Researcher: The binder covers a helical face of a Methanobrevibacter HEPN domain protein, where nonpolar side chains lie among charged and polar ones.

The target is: MNMDEVNGYMDLAVEELSMAQILFDAGKYRGSVTHSYYAMFDAAKALLLMHDFVSKKHDTILTQFSKDYVLEDDFSQDIYQHYSDAKKLRRKSSYDFTVNFNKQEALDCLVHAEEFIAEARRFL

The starting 78-residue minibinder is: DLRLRVQDAFIAALVAIGRLRRAIPGGDPDEAARRLDEAFDRFVEVHRRAYGGERSPIFENLVEARAHVLEELRRARQ

Predicted complex (target, then binder):
Amino acid sequence: MNMDEVNGYMDLAVEELSMAQILFDAGKYRGSVTHSYYAMFDAAKALLLMHDFVSKKHDTILTQFSKDYVLEDDFSQDIYQHYSDAKKLRRKSSYDFTVNFNKQEALDCLVHAEEFIAEARRFL
Amino acid sequence: DLRLRVQDAFIAALVAIGRLRRAIPGGDPDEAARRLDEAFDRFVEVHRRAYGGERSPIFENLVEARAHVLEELRRARQ
């Protein structure tokens, strides 16, 4: 296990979260939601690297994360659900450019990403 | 490692910002604002030790995010 690589993925997650915050403050809610999701995705990849698991596939990361951290450890089920829900939103918006988000939806996703990353930090 | 402590404090401050935003319309914004003040002060101190007084991109981003939520709070109180 290389903690420098794990911390590098967490740095990327924090950078995504910062971008989500900036876009939210600018009223760019679709972009904020996208970056909020990628913040959670990057944090999940960091934690899976702790178990020497690497993938580029969104479904694979979500499934393995649930197994390793929610089922077999004590990562919060409710906070994991935020990540699962955000993946569905990102996938839908990726296939349909007409999908839009209002301020409250973007704020919820941003707060959920903040909570996910805070929970992920407990395992590092 | 001071860099990891800066990351932890940054995340805590963003969490506190989000909690204040949710508290403005229907919660206890005074308590949430006090918690943000504490989290921000902690971030500033650990960041100073790690970066020696230089302002990193995450420092500037946090300052801006904090300014936005505090302005939102001020408008809600008028």
């Amino acid at each position: 296990m290389n903690m420098d690589e794990v911390n590098g993925y967490m740095d990327l997650a924090v950078e995504e979260l910062s971008m989500a915050q900036i876009l939210f403050d600018a009223g760019k809610y679709r972009g904020s939601v996208t970056h909020s999701y990628y913040a959670m995705f990057d944090a999940a990849k960091a934690l899976l690297l702790m178990h020497d698991f690497v993938s580029k596939k969104h479904d694979t990361i979500l499934t393995q994360f649930s197994k390793d951290y929610v089922l077999e450890d004590d990562f919060s089920q409710d906070i994991y659900q935020h990540y699962s829900d955000a993946k569905k939103l990102r996938r839908k918006s990726s296939y349909d450019f007409t999908v839009n988000f209002n301020k409250q939806e973007a704020l919820d996703c941003l707060v959920h990403a903040e909570e996910f990353i805070a929970e992920a930090r407990r395992f590092l | 490692d001071l860099r990891l402590r800066v990351q932890d404090a940054f995340i805590a401050a963003l969490v506190a910002i989000g909690r204040l935003r949710r508290a403005i319309p229907g919660g206890d914004p005074d308590e949430a604002a006090r918690r943000l003040d504490e989290a921000f002060d902690r971030f500033v101190e650990v960041h100073r030790r790690a970066y020696g007084g230089e302002r990193s991109p995450i420092f500037e981003n946090l300052v801006e995010a904090r300014a936005h939520v505090l302005e939102e709070l001020r408008r809600a109180r008028q």

How are its variants judged?

Modeller: Each is compared with the current lead, at first the starting design, which meets the target through helices 1 and 3. All structures and outcomes are computed, with a predicted interface score standing in for an assay.

Researcher: What do L14W and V15I do in binder helix 1?

Modeller: They are expected to hurt badly. L14 rests against target L17 and E114, while V15 only grazes E114. The variant cannot be placed reliably. Tryptophan may be too bulky here, but neither swap is tested alone.

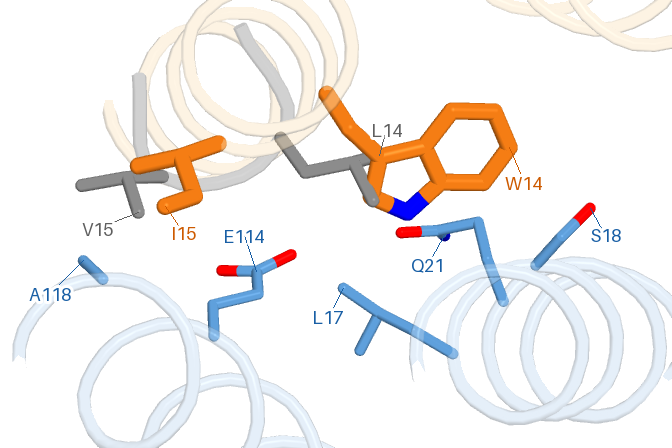
L14W and V15I near target L17, Q21 and E114, with old side chains gray, new ones orange and target residues blue. Each close-up shows one of several predicted models, with close polar atoms joined by dashes; the text follows the consensus of the predictions, so the two can differ.

Researcher: And I58W with N61S, in helix 3?

Modeller: That variant is inferior by the score. I58 covers target V14, and N61 lies against target S18 and I22. Enlarging one and shortening the other may spoil the fit, though the new binding mode is uncertain.

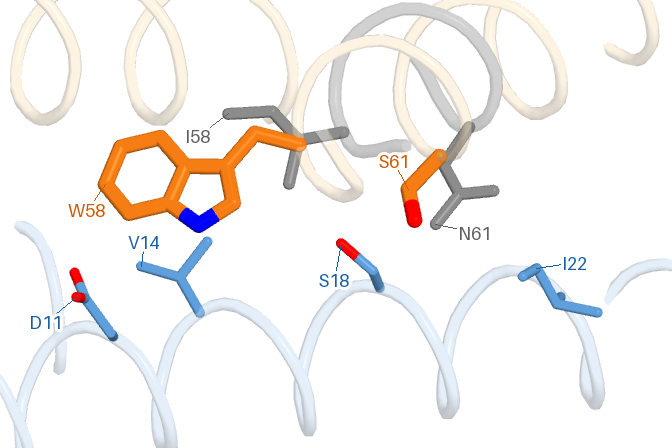
I58W and N61S near target V14, S18 and I22.

Researcher: What about L4M in helix 1 with E72P in helix 3?

Modeller: The pair is expected to hurt, and gives no dependable structure of the complex. Both original residues are peripheral, L4 near target N7 and R121, E72 near target K103. Proline lacks the backbone NH that helices rely on, making it the likelier cause.

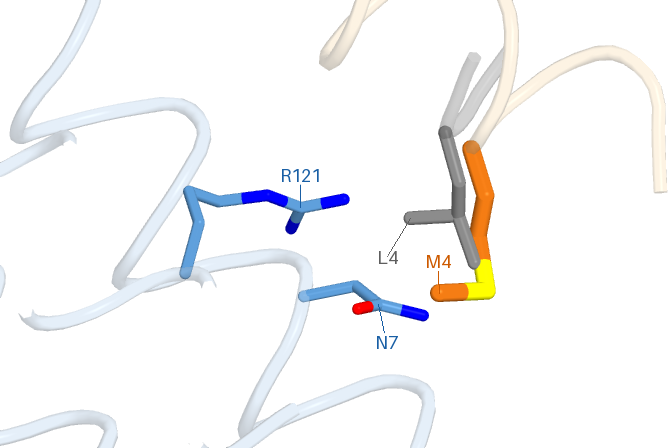
L4M beside target N7 and R121.

Researcher: How do R21H and H68W fare?

Modeller: By the score, they are far inferior. Binder R21 lies across target F24 and L107 and forms a salt bridge with target D25, which binder H68 also touches. Both swaps alter that corner, and with the placement unresolved, I cannot separate their effects.

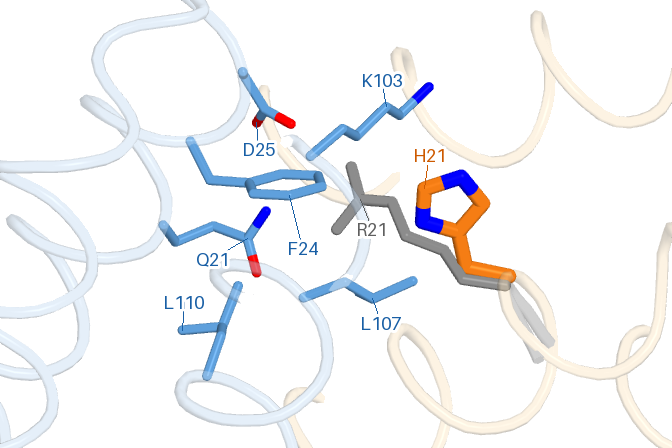
R21H near target F24, D25 and L107, with the variant laid onto the earlier pose.

Researcher: What does Q7M do alone?

Modeller: It is expected to hurt. Binder Q7 contacts target M10 and V14 and hydrogen-bonds to target D11 and R121. The variant's position is unclear, but methionine cannot replace those bonds, which suggests the amide matters.

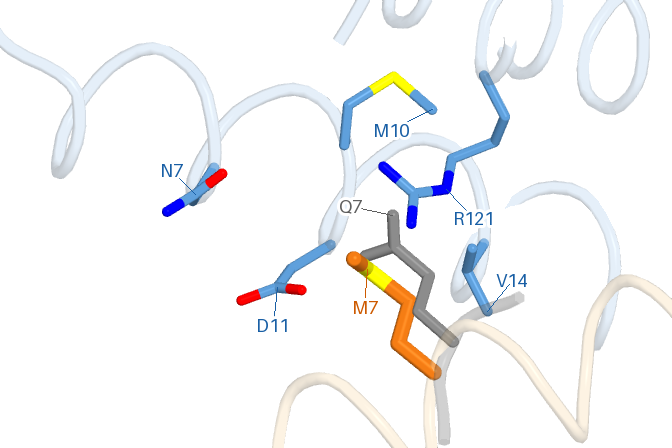
Q7M among target M10, D11, V14 and R121.

Researcher: And N61E with A65G in helix 3?

Modeller: They should hurt considerably, and no trustworthy arrangement emerges. Glutamate brings charge to the position facing target S18 and I22. Glycine removes the methyl that meets target Q21 and tends to loosen helices. Either could contribute.

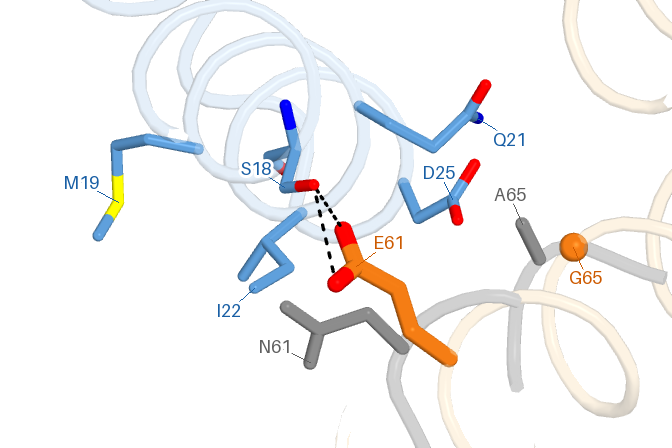
N61E and A65G near target S18, Q21 and I22.

Researcher: What happens with F10L and H68K?

Modeller: The result is inferior by the score. Binder F10 covers target V14 and S18, and leucine offers less surface. Lysine might seem suited to target D25, but the docking is too uncertain to show any pairing.

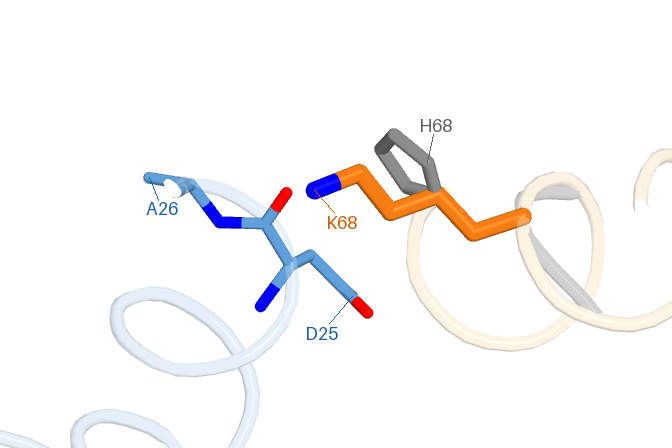
H68K near target D25 and A26, with the variant laid onto the earlier pose.

Researcher: How about F10H and R22N in helix 1?

Modeller: Expect them to hurt a great deal. F10 meets target V14, and R22 leans on target V111. Smaller polar side chains plausibly cover those valines poorly, though the variant has no reliable placement to confirm it.

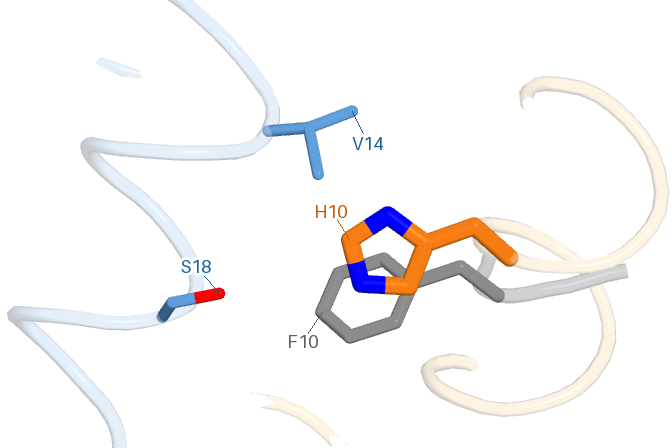
F10H beside target V14 and S18.

Researcher: And L4I with D8N?

Modeller: This pair is inferior by the score, with its binding mode unsettled. Asparagine gives up binder D8's salt bridge to target R121, while isoleucine suits a helix less well than leucine. Which matters is unclear.

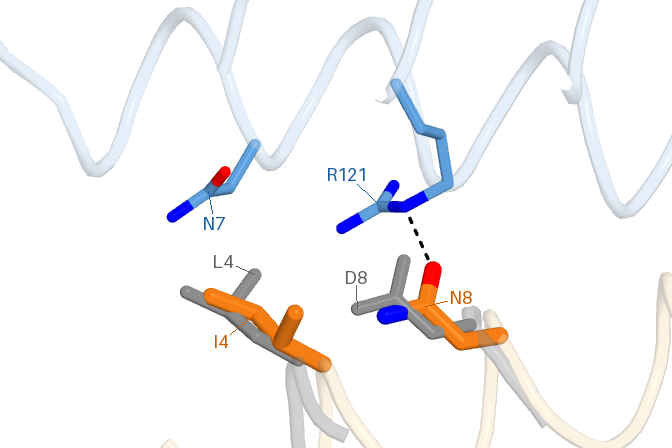
L4I and D8N near target N7 and R121.

Researcher: What does V15H do in helix 1?

Modeller: It is expected to help greatly, and becomes the current lead. Like valine, histidine only brushes target E114. A polar ring may suit that acidic neighbour, but the contacts do not explain the gain.

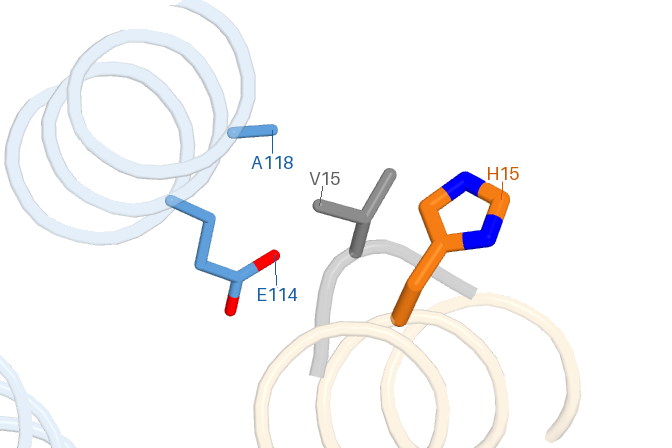
V15H near target E114 and A118.

Researcher: On that lead, what about R3N and E64L?

Modeller: Together they are far inferior by the score. Binder R3 forms a salt bridge with target D11, whereas asparagine just skims target N7 and D11. Binder position 64 touches target I22 either way, so the lost charge pair is the more visible suspect.

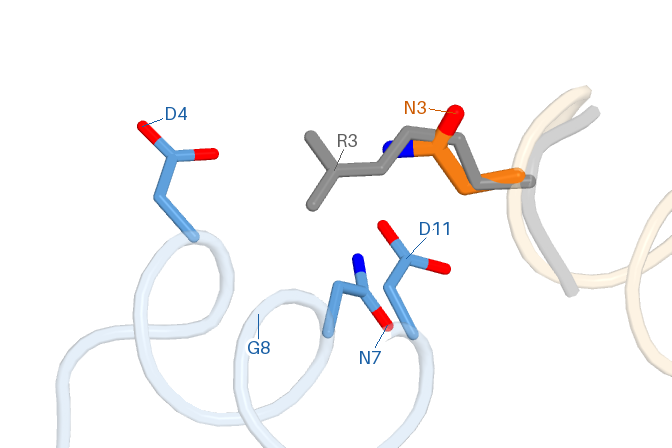
R3N near target N7 and D11.

Researcher: And N61R alone?

Modeller: It is expected to hurt severely. Binder N61 hydrogen-bonds to target S18 and touches target I22. With arginine, the binder sits differently, contacting target I79 and forming a salt bridge with target E115. The long side chain may not fit the original site.

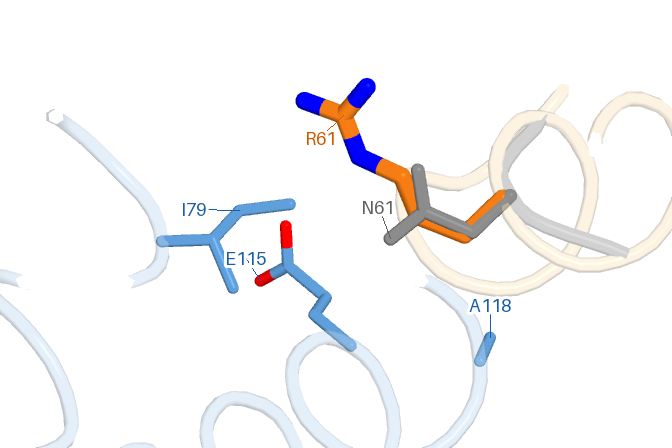
N61R near target I79, E115 and A118, with the old binder laid onto the new pose.

Researcher: How do R22L in helix 1 and I58L in helix 3 compare?

Modeller: They are far superior by the score, and both carry forward. In the preceding lead, R22 has no stable partner, whereas leucine settles against target L107 and V111, a natural nonpolar match. Binder position 58 retreats from target V14, E15 and S18, retaining only a light touch on V14. Binder H15 also gains a hydrogen bond to target E115, while some other contacts fade. The new nonpolar contact may drive the gain, but it is not isolated.

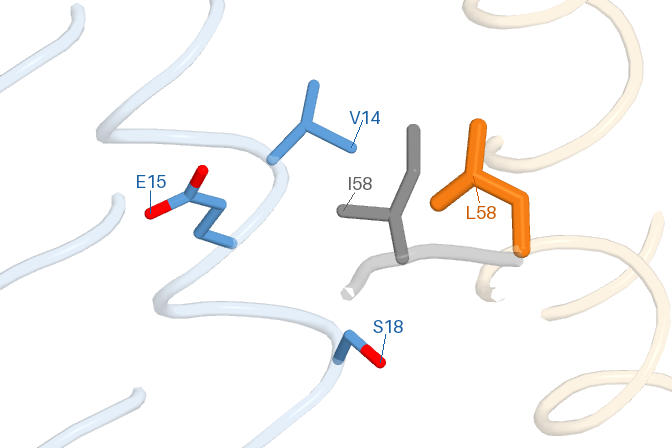
I58L near target V14, E15 and S18.

Researcher: What about L4M with L14M?

Modeller: These are expected to hurt substantially. Binder position 4 still touches target R121 but loses a backbone hydrogen bond to it. M14 keeps target Q21 and E114 but loses L17, and binder F10 leaves target S18. Leucine's branched tip may fit against L17 better.

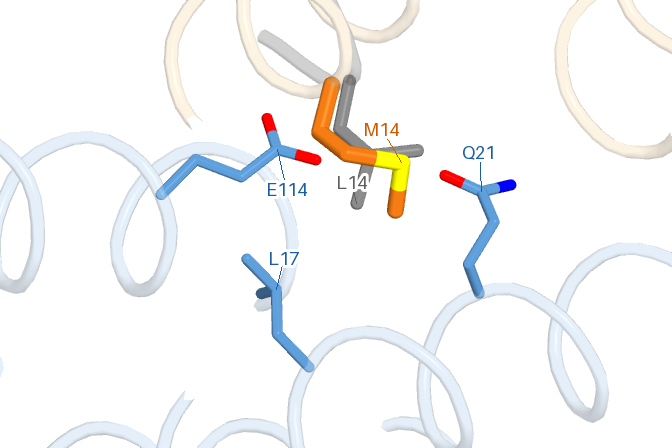
L14M near target L17, Q21 and E114.

Researcher: And D8N with G18N, both in helix 1?

Modeller: Superior by the score, this variant becomes the current lead. Binder G18 hardly reaches target L107 and V111. Asparagine spans the gap, hydrogen-bonding to target Q21 and E114 and contacting target L107 and L110. Binder N8 replaces the salt bridge to target R121 with a hydrogen bond, and binder H15 switches its bond from target E115 to E114. D8N also appears in an inferior variant, so I suspect G18N supplies the benefit.

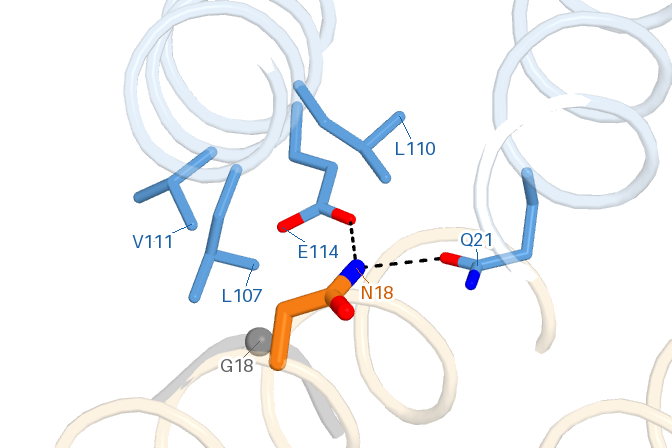
G18N among target Q21, L107, L110 and E114.

Researcher: What do L4M and E72D do?

Modeller: The score is essentially unchanged, so the lead stays. Binder M4 keeps the backbone hydrogen bond to target R121 and nestles against it. The shorter D72 loses the salt bridge to target K103. Either these edge contacts matter little or the changes offset each other.

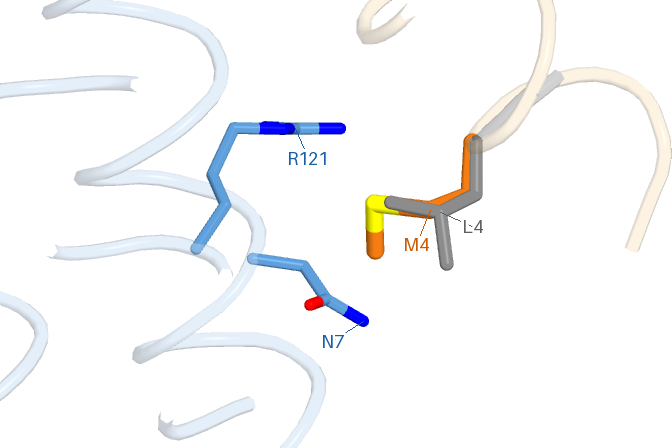
L4M beside target N7 and R121.

Researcher: And L4M with R21H?

Modeller: They are expected to make little difference, and are not kept. Binder M4 touches target R121 without the backbone bond. Binder H21 still covers target F24 and L107, losing the salt bridge to target D25 but also arginine's likely repulsion from target K103. Those effects may cancel. This tolerance points toward H68W in the earlier pairing, although the lead has since changed.

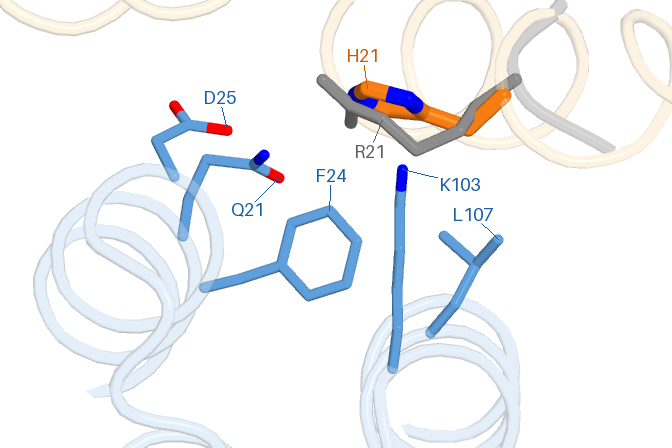
R21H near target F24, D25, K103 and L107.

Researcher: How about R21Q with N61L?

Modeller: That combination is inferior by the score. Glutamine keeps and loses the same target partners as histidine. Leucine touches target S18, Q21 and I22 but cannot reproduce binder N61's hydrogen bond to S18. Since R21H seems tolerated, that missing bond is a plausible cause.

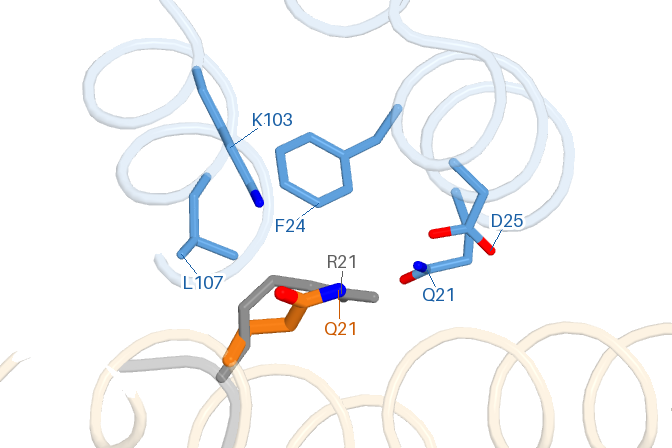
R21Q near target F24, D25, K103 and L107.

Researcher: What does I11D do in helix 1?

Modeller: It is expected to hurt heavily. Binder I11 sits against target I117, and the aspartate variant finds no convincing placement. Burying a charge on that nonpolar patch, close to the acidic target E114, is probably costly.

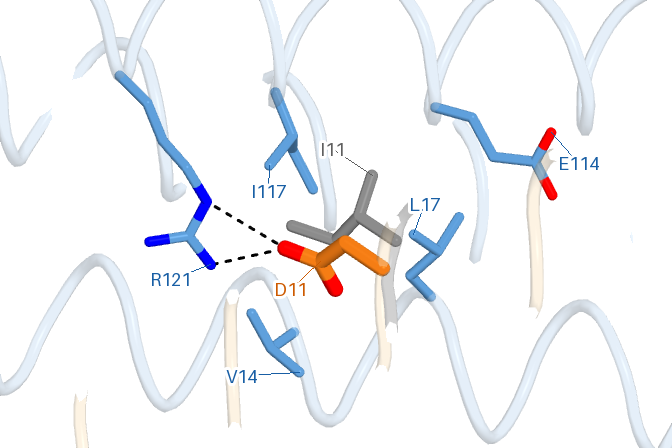
I11D among target V14, L17, E114, I117 and R121.

Researcher: Which design is best overall?

Modeller: The one carrying D8N, V15H, G18N, R22L and I58L. It is far superior to the start by the score, with a confidently predicted interface, though real binding is unknown.

Its sequence is: DLRLRVQNAFIAALHAINRLRLAIPGGDPDEAARRLDEAFDRFVEVHRRAYGGERSPLFENLVEARAHVLEELRRARQ

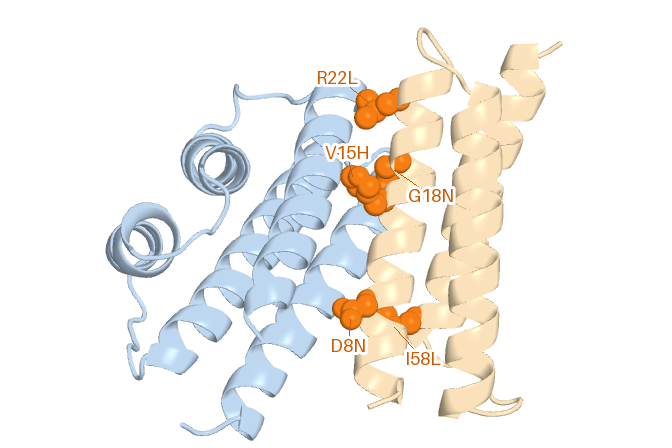
The final complex, with the target pale blue, the binder pale orange and side chains that differ from the start as orange spheres.

Researcher: So what does this target want from a binder?

Modeller: The predictions favor nonpolar side chains along helix 1: binder F10 on target V14, I11 on target I117, L14 on target L17, and L22 on target L107. Around them, they favor neutral hydrogen-bonding groups: binder Q7 for target D11 and R121, H15 and N18 for target E114, and N61 for target S18. Single swaps support positions 7, 11, 15 and 61, while the rest depend on pairs. Binder positions 4, 21 and 72 appear more forgiving.

The predictions argue against charge at binder position 11, arginine at 61 and methionine at 7. Less certainly, they discourage tryptophan at 14, 58 or 68, glycine or proline swaps in helix 3, and giving up binder R3's salt bridge to target D11.